# Tuning a minibinder against an Aliivibrio EAL domain protein

The binder covers a mostly helical surface on an EAL domain-containing protein from Aliivibrio, where hydrophobic side chains lie among charged and polar ones. The starting design is a 64-residue minibinder.

Target sequence: MEDAYFNYQPIIYQGNIRYYEALLRFKDKSIHIEQYVKQVKCKPLFDIDVINHVLSDMKLMCKENTISINISILSLEDSDFIQYAVVNLKNKNIILEITEHDRCECLNTVSMNIVLLRRETGVRFALDDCYKNGMDMLDIPIDIIKVDRAVIFDIENDGNKLKNLENIINEVNIIYKKEIVIEGVENEKQASLLLTLGDFNQQGYFYFKPLDKNVL

Starting binder: LSAFKQEVLGDEDRQAAYLFFMKQKGVDPEGTMKEILENGKYQEVFDQFEAQFQSNRKKNFGLN

This is the structural model for those sequences.
């Protein structure tokens, strides 16, 4: 990861920046980031390297920020990753966002390690894109559900998408009592429409594009 | 209640992990967490949960 760096995209709540998502970038713009991450052989070691980079960036920031870092679910089954996290994430302002590019072998192991990591370090957990895919992922003791931009795309022109989002909000926020982040807010119509549904965390180019670490 | 059951009763996160564990085993319990922990019907699944939870704690966290 010698040419890698991170940009930071704000998550907005009630008009204020609540935290930032760390987004992997390469100086070599020909690298397709999502493909690169999917092709990583050892996800736990990659995730440790990512966390080390972000923690280093946070030491240079002007404010005490909360940063969300994307990890593979495979890291939550890996003893080396867990031992690293206990030592290095204790009392750090970190959210670990679980992506579903990979399948774990044992969700019970992941569930137990989330509980133990939260207790030992204070980190919070977010789940990206897959809160409704199959297993009772909403029953795992995570804190935040990210609602994918595909759910939001063109919602201002499609009442069926609005109803679907209302159902997601009811299940996630009302029934399961999880926080929601709505991704992919691109324009004022979308932002205004979302405010009619409630006060939720929002992320998207309408608010901010990902920022250079030097402006945090 | 045993010491570990008291830890579960006092910690919503551990309760959520136990409830998830039971669902993964095809068990759908009824009642409050206290009632579930006191019900001998669930003792075997609880013992499995405790064994796995404590094994993960020892293996991965080393301090407990």
């Amino acid at each position: 990861m010698e040419d890698a760096y991170f940009n930071y995209q704000p998550i907005i709540y009630q008009g204020n920046i609540r935290y930032y998502e760390a987004l992997l970038r390469f100086k070599d713009k020909s690298i397709h980031i999502e493909q690169y991450v999917k092709q990583v052989k050892c996800k736990p070691l990659f995730d440790i390297d990512v966390i080390n980079h972000v923690l280093s960036d946070m030491k240079l920031m002007c404010k005490e920020n909360t940063i969300s870092i994307n990890i593979s679910i495979l890291s939550l089954e890996d003893s080396d990753f867990i031992q690293y996290a206990v030592v290095n994430l204790k009392n750090k302002n970190i959210i670990l966002e679980i992506t579903e590019h990979d399948r774990c072998e044992c969700l019970n192991t992941v569930s137990m390690n989330i509980v133990l990591l939260r207790r030992e370090t204070g980190v919070r957990f977010a789940l990206d894109d897959c809160y409704k895919n199959g297993m009772d992922m909403l029953d795992i003791p995570i804190d935040i559900i990210k609602v994918d931009r595909a759910v939001i795309f063109d919602i201002e022109n499609d009442g069926n998408k609005l109803k679907n989002l209302e159902n997601i909000i009811n299940e996630v926020n009302i029934i399961y009592k999880k926080e929601i982040v709505i991704e992919g807010v691109e324009n004022e119509k979308q932002a205004s429409l979302l405010l009619t549904l409630g006060d939720f965390n929002q992320q998207g180019y309408f608010y901010f594009k990902p920022l250079d670490k030097n402006v945090l | 209640l045993s010491a570990f059951k008291q830890e579960v009763l006092g910690d919503e996160d551990r309760q959520a992990a136990y409830l998830f564990f039971m669902k993964q085993k095809g068990v759908d319990p009824e009642g409050t967490m206290k009632e579930i922990l006191e019900n001998g019907k669930y003792q075997e699944v609880f013992d499995q949960f405790e064994a796995q939870f404590q094994s993960n704690r020892k293996k991965n966290f080393g301090l407990n």

All structures here are predicted, and the binding outcomes are computed from their interfaces rather than measured. Each candidate is made from the best design so far, called the parent.

## Q6K and D13S

Binder Q6, in helix 1, has no steady target contact. Binder D13, in helix 2, rests against target V115 and forms a salt bridge with R118. Compared with the parent, the candidate carrying Q6K and D13S shows a large loss of predicted affinity. It cannot be placed reliably on the target, so there are no contacts to explain the loss. The parent stays.

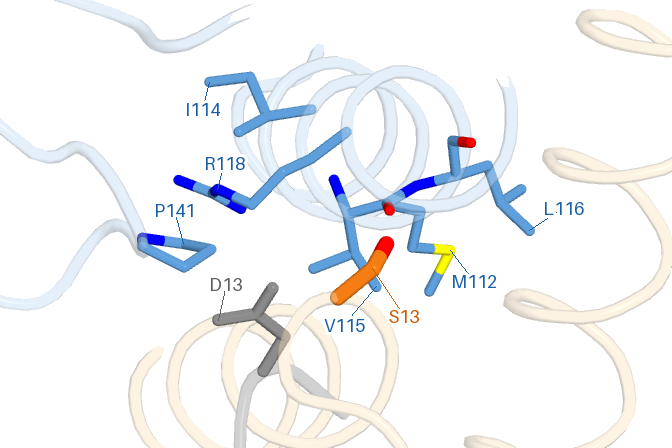
D13S overlaid on the parent's pose near target V115, R118 and P141, with the old side chain gray, the new one orange and target residues blue. Dashes in these pictures mark polar contacts in a single prediction; only those that persist from model to model count as bonds in the text.

## D13S and R14A

Binder D13 pairs with target R118, while its neighbor R14 sits near the like charge of target R119. Swap in D13S and R14A, and the design ends up a stronger predicted binder. S13 lies against target R118 and P141, and A14 only grazes V115 and R119. Binder E7 gains a salt bridge to R119 and binder A16 meets P141, although some contacts with target N108 and S111 disappear. Relief of charge repulsion is a plausible cause, but neither mutation is tested alone. Both are carried forward.

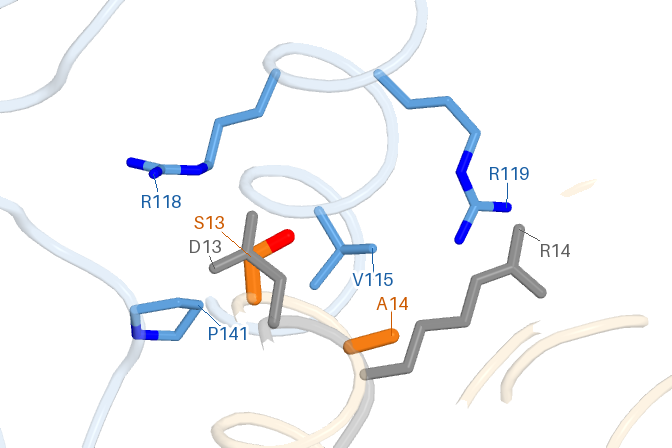
D13S and R14A beside target V115, R118, R119 and P141.

## F21H and F53Y

Binder F21, in helix 2, touches target M112, and F53, in helix 4, covers M112, V115 and L116. Applied to the parent, F21H and F53Y strongly disfavor predicted binding. No dependable complex emerges. More polar rings may suit this hydrophobic patch poorly, though either mutation could be responsible. Both are dropped.

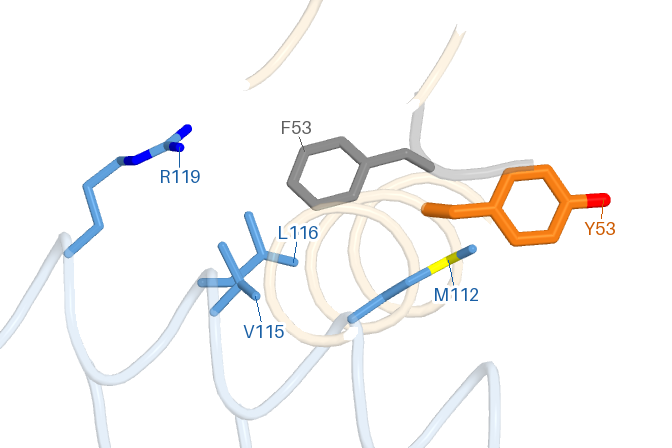
F53Y overlaid on the parent's pose near target M112, V115, L116 and R119.

## G40P

Binder G40, in helix 4, makes no lasting contact with the target. The G40P change helps predicted binding. P40 also stays off the interface, but elsewhere binder S13 now touches target V115 and hydrogen-bonds to R118, and binder F21 regains target N108. Hydrogen bonds to target N113 and Q83 are lost. Proline restricts a backbone that glycine leaves flexible, so the benefit may come indirectly through the fold. This candidate becomes the parent.

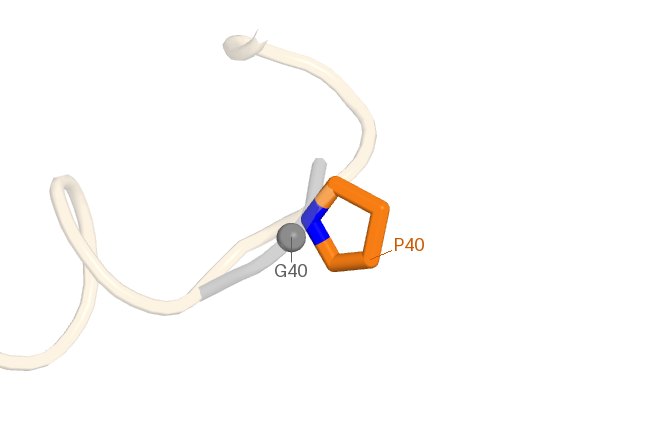
G40P, with no target residue close enough to draw.

## A17V and F20W

In binder helix 2, A17 brushes target S111 and V115, while F20 nestles against L107, N108, D139 and I140. If A17V and F20W are introduced, binding is expected to weaken sharply. V17 reaches target S111 and P141, but W20 keeps only L107 and D139, and three nearby contacts vanish. Together the larger side chains may crowd this helix out of position. Neither is kept.

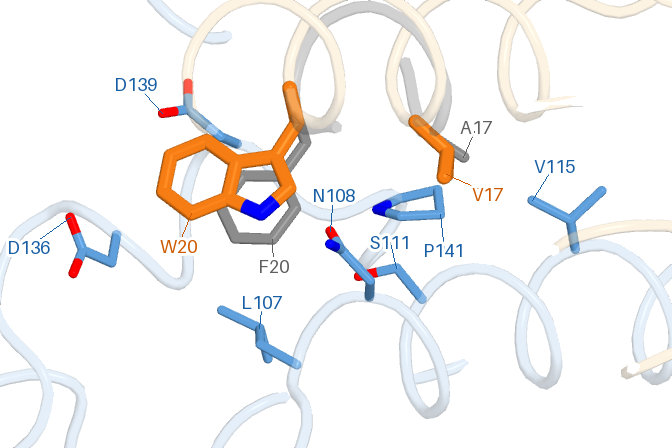
A17V and F20W among target L107, N108, S111, V115, D139 and P141.

## Q52Y

Binder Q52, in helix 4, leans on target M112. If Q52Y is made, the candidate is predicted to bind far worse. Y52 keeps M112, reaches target N108 and hydrogen-bonds to T109, while binder F21 loses N108 and binder K59 loses its backbone hydrogen bond to target Q83. The ring may displace other interactions, but the contacts do not readily explain so large a drop. Glutamine stays.

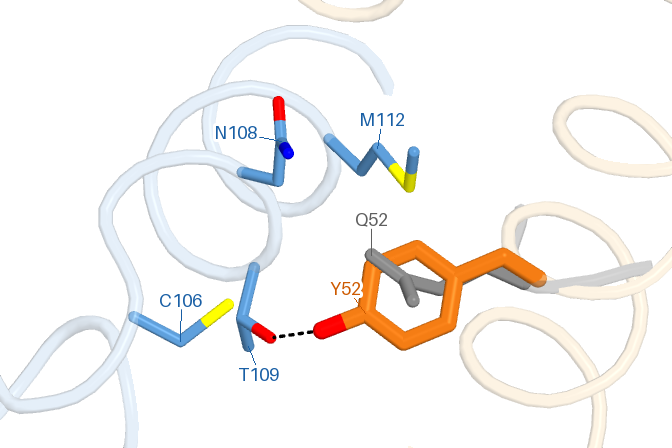
Q52Y near target C106, N108, T109 and M112.

## Q6K

Binder Q6 still has no regular partner on the target. Compared with the parent, the candidate carrying Q6K shows essentially no change in predicted affinity. K6 finds no partner either, and is not kept. Since this candidate also contains S13, the earlier loss with Q6K and D13S apparently depends on the surrounding sequence.

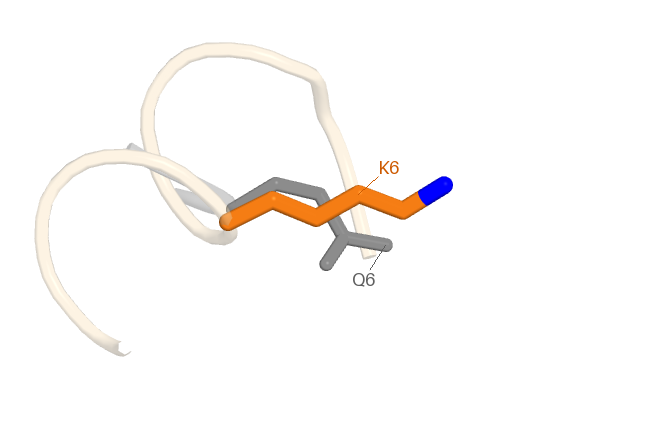
Q6K, with no target residue near enough to show.

## F46Y

Binder F46, in helix 4, does not consistently touch the target. Swap in F46Y, and the candidate is modelled to bind much like the parent. Y46 likewise stays clear, which probably explains why the added hydroxyl matters little. The parent is unchanged.

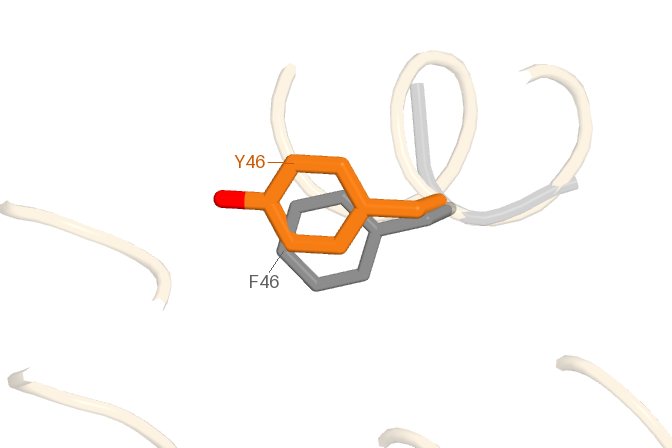
F46Y, with no target residue within drawing range.

## D11E and R57P

Binder D11, in a loop, forms a salt bridge with target R119. Binder R57, in helix 4, rests on target L116, close to R119. Applied to the parent, D11E and R57P heavily disfavor computed binding. The candidate's position on the target is uncertain. Proline may break the helix at the interface, or the longer glutamate may misplace the charge, and the pair cannot separate these effects. Both are discarded.

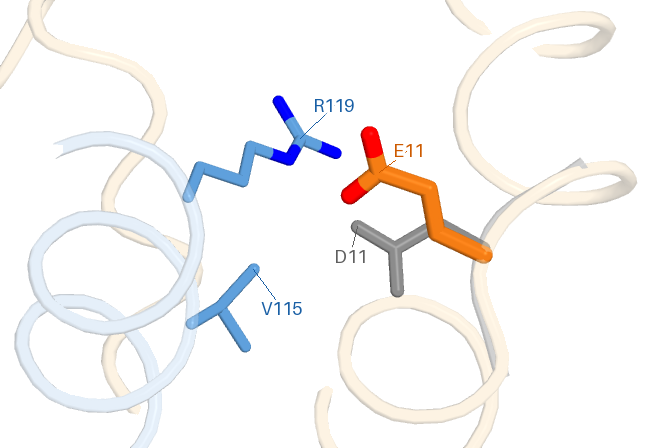
D11E overlaid on the parent's pose near target V115 and R119.

## Q6K and Q48K

Neither Q6 in binder helix 1 nor Q48 in helix 4 steadily engages the target. The combined Q6K and Q48K change is about neutral for predicted binding. Both lysines remain outside the interface, where the added charge seems to matter little. The parent stays.

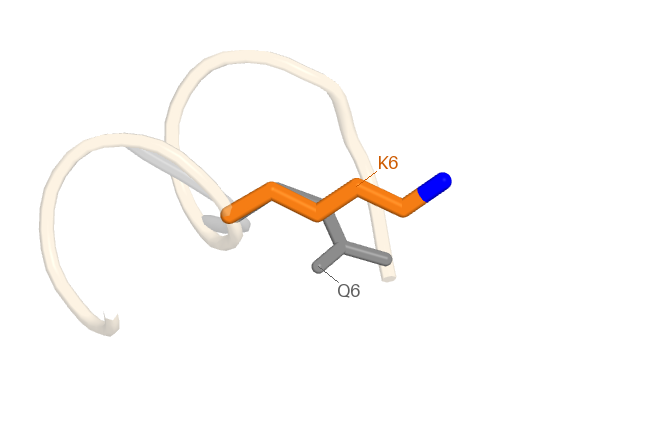
Q6K in the double mutant, with no target residue close enough to draw.

## E7R

Binder E7, in helix 1, lies against target R119 and forms a salt bridge with it. If E7R is introduced, binding is predicted to weaken. R7 still touches R119, but now two positive charges meet, and binder F53 also loses target L116. Turning attraction into repulsion is the likely cost, and E7 is retained.

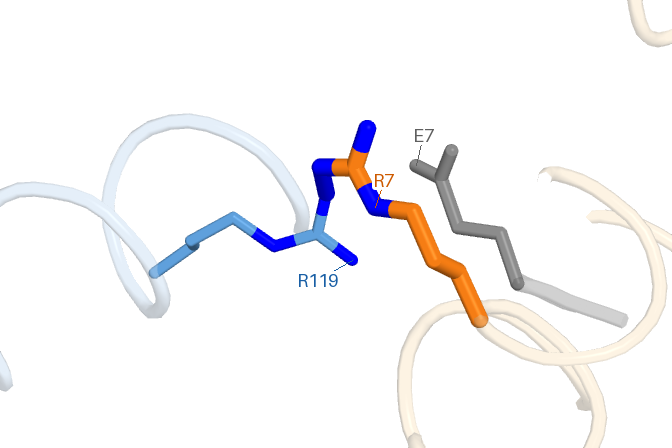
E7R beside target R119.

## F20M and K23Q

Binder F20 contacts target L107, N108, D139 and I140, and K23, one helical turn along, forms a salt bridge with D139. If F20M and K23Q are made, the candidate is expected to bind much worse. M20 keeps all those partners except N108, while Q23 hardly reaches D139. Losing the ring, the charge pair or both could account for this. Neither mutation is kept.

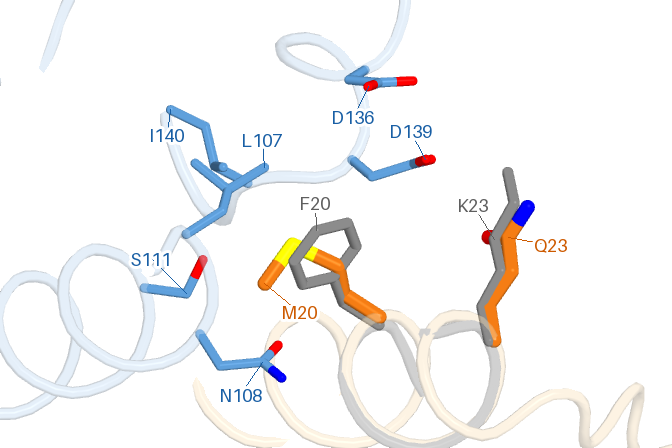
F20M and K23Q near target L107, N108, D139 and I140.

## F61Y

Binder F61, in helix 4, sits among target I82, V86, N113, L116, L117 and E120. Compared with the parent, the candidate carrying F61Y shows a loss of predicted affinity. Y61 only skims Q83, V86, L116 and E120, suggesting that this largely hydrophobic site accommodates a hydroxyl poorly. Phenylalanine stays.

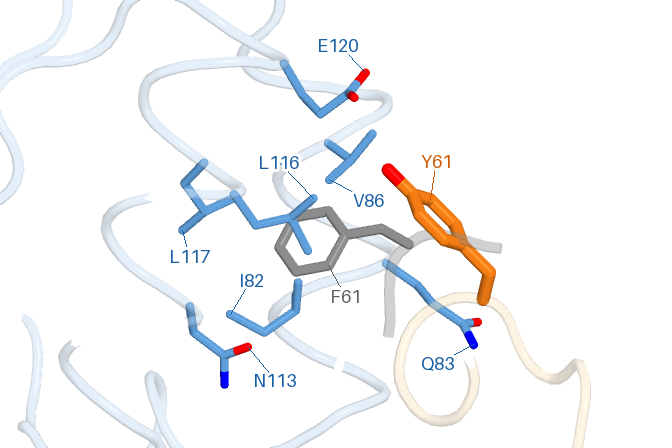
F61Y among target I82, Q83, V86, L116, L117 and E120.

## A14L and F61D

Binder A14 lightly touches target V115 and R119, and F61 fills the site around I82, V86 and L117. Swap in A14L and F61D, and the design ends up a far weaker predicted binder. L14 settles against V115, but D61 loses the ring's contacts and lies near negatively charged target E120. Binder F53 and R57 also lose L116. Given the F61Y result, F61D is the likelier cause, though it is not isolated. Both are dropped.

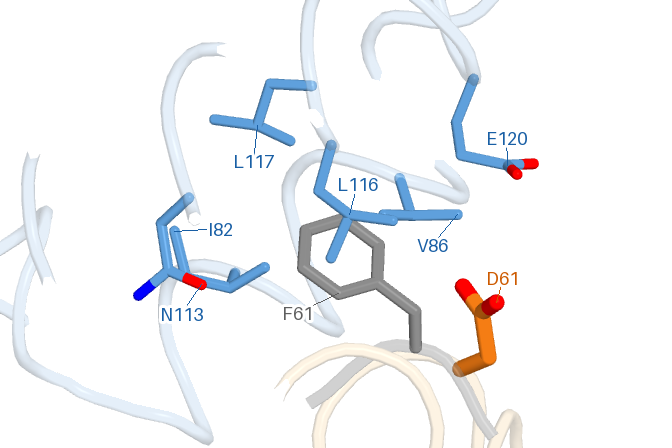
F61D among target I82, V86, L116, L117 and E120.

## A16N

Binder A16, in helix 2, rests against target P141. The A16N change hurts predicted binding. N16 makes only glancing contact with D139 and P141, and binder S13 loses target V115. A small methyl group probably suits the proline ring better than a polar amide does. Alanine stays.

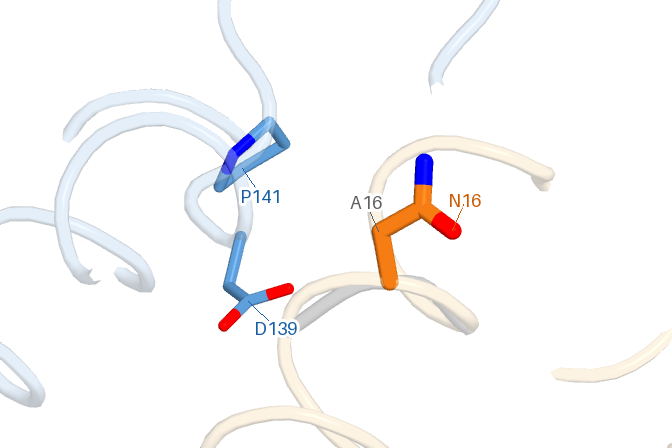
A16N beside target D139 and P141.

## The resulting design

The best design carries D13S, R14A and G40P. It is predicted to bind far better than the start, with a confidently modelled interface.

Final binder: LSAFKQEVLGDESAQAAYLFFMKQKGVDPEGTMKEILENPKYQEVFDQFEAQFQSNRKKNFGLN

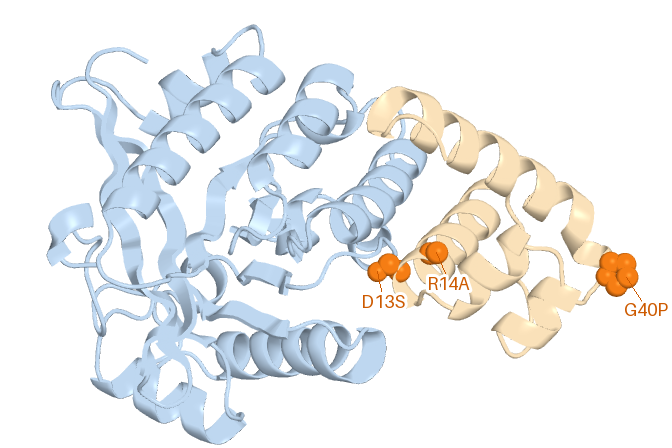
The final complex, with the target pale blue, the binder pale orange and side chains that differ from the start as orange spheres.

## What this target wants

The predictions favor binder phenylalanines at 21, 49 and 53 over the target patch of M112, V115 and L116, with F20 against L107 and I140 and F61 among I82, V86 and L117. Of these, only F61 is tested alone.

Around them, the models favor complementary charges: binder E7 and D11 facing target R119, and binder K23 facing target D139. Small side chains suit binder positions 13, 14 and 16, glutamine is preferred to tyrosine at 52, and proline at 40 helps from outside the interface.

The predictions argue against positive charge at binder position 7, and probably 14, and against polar replacements for F61 or A16. Paired mutations also suggest avoiding polar rings at 21 and 53, extra bulk at 17 and 20, and proline at 57.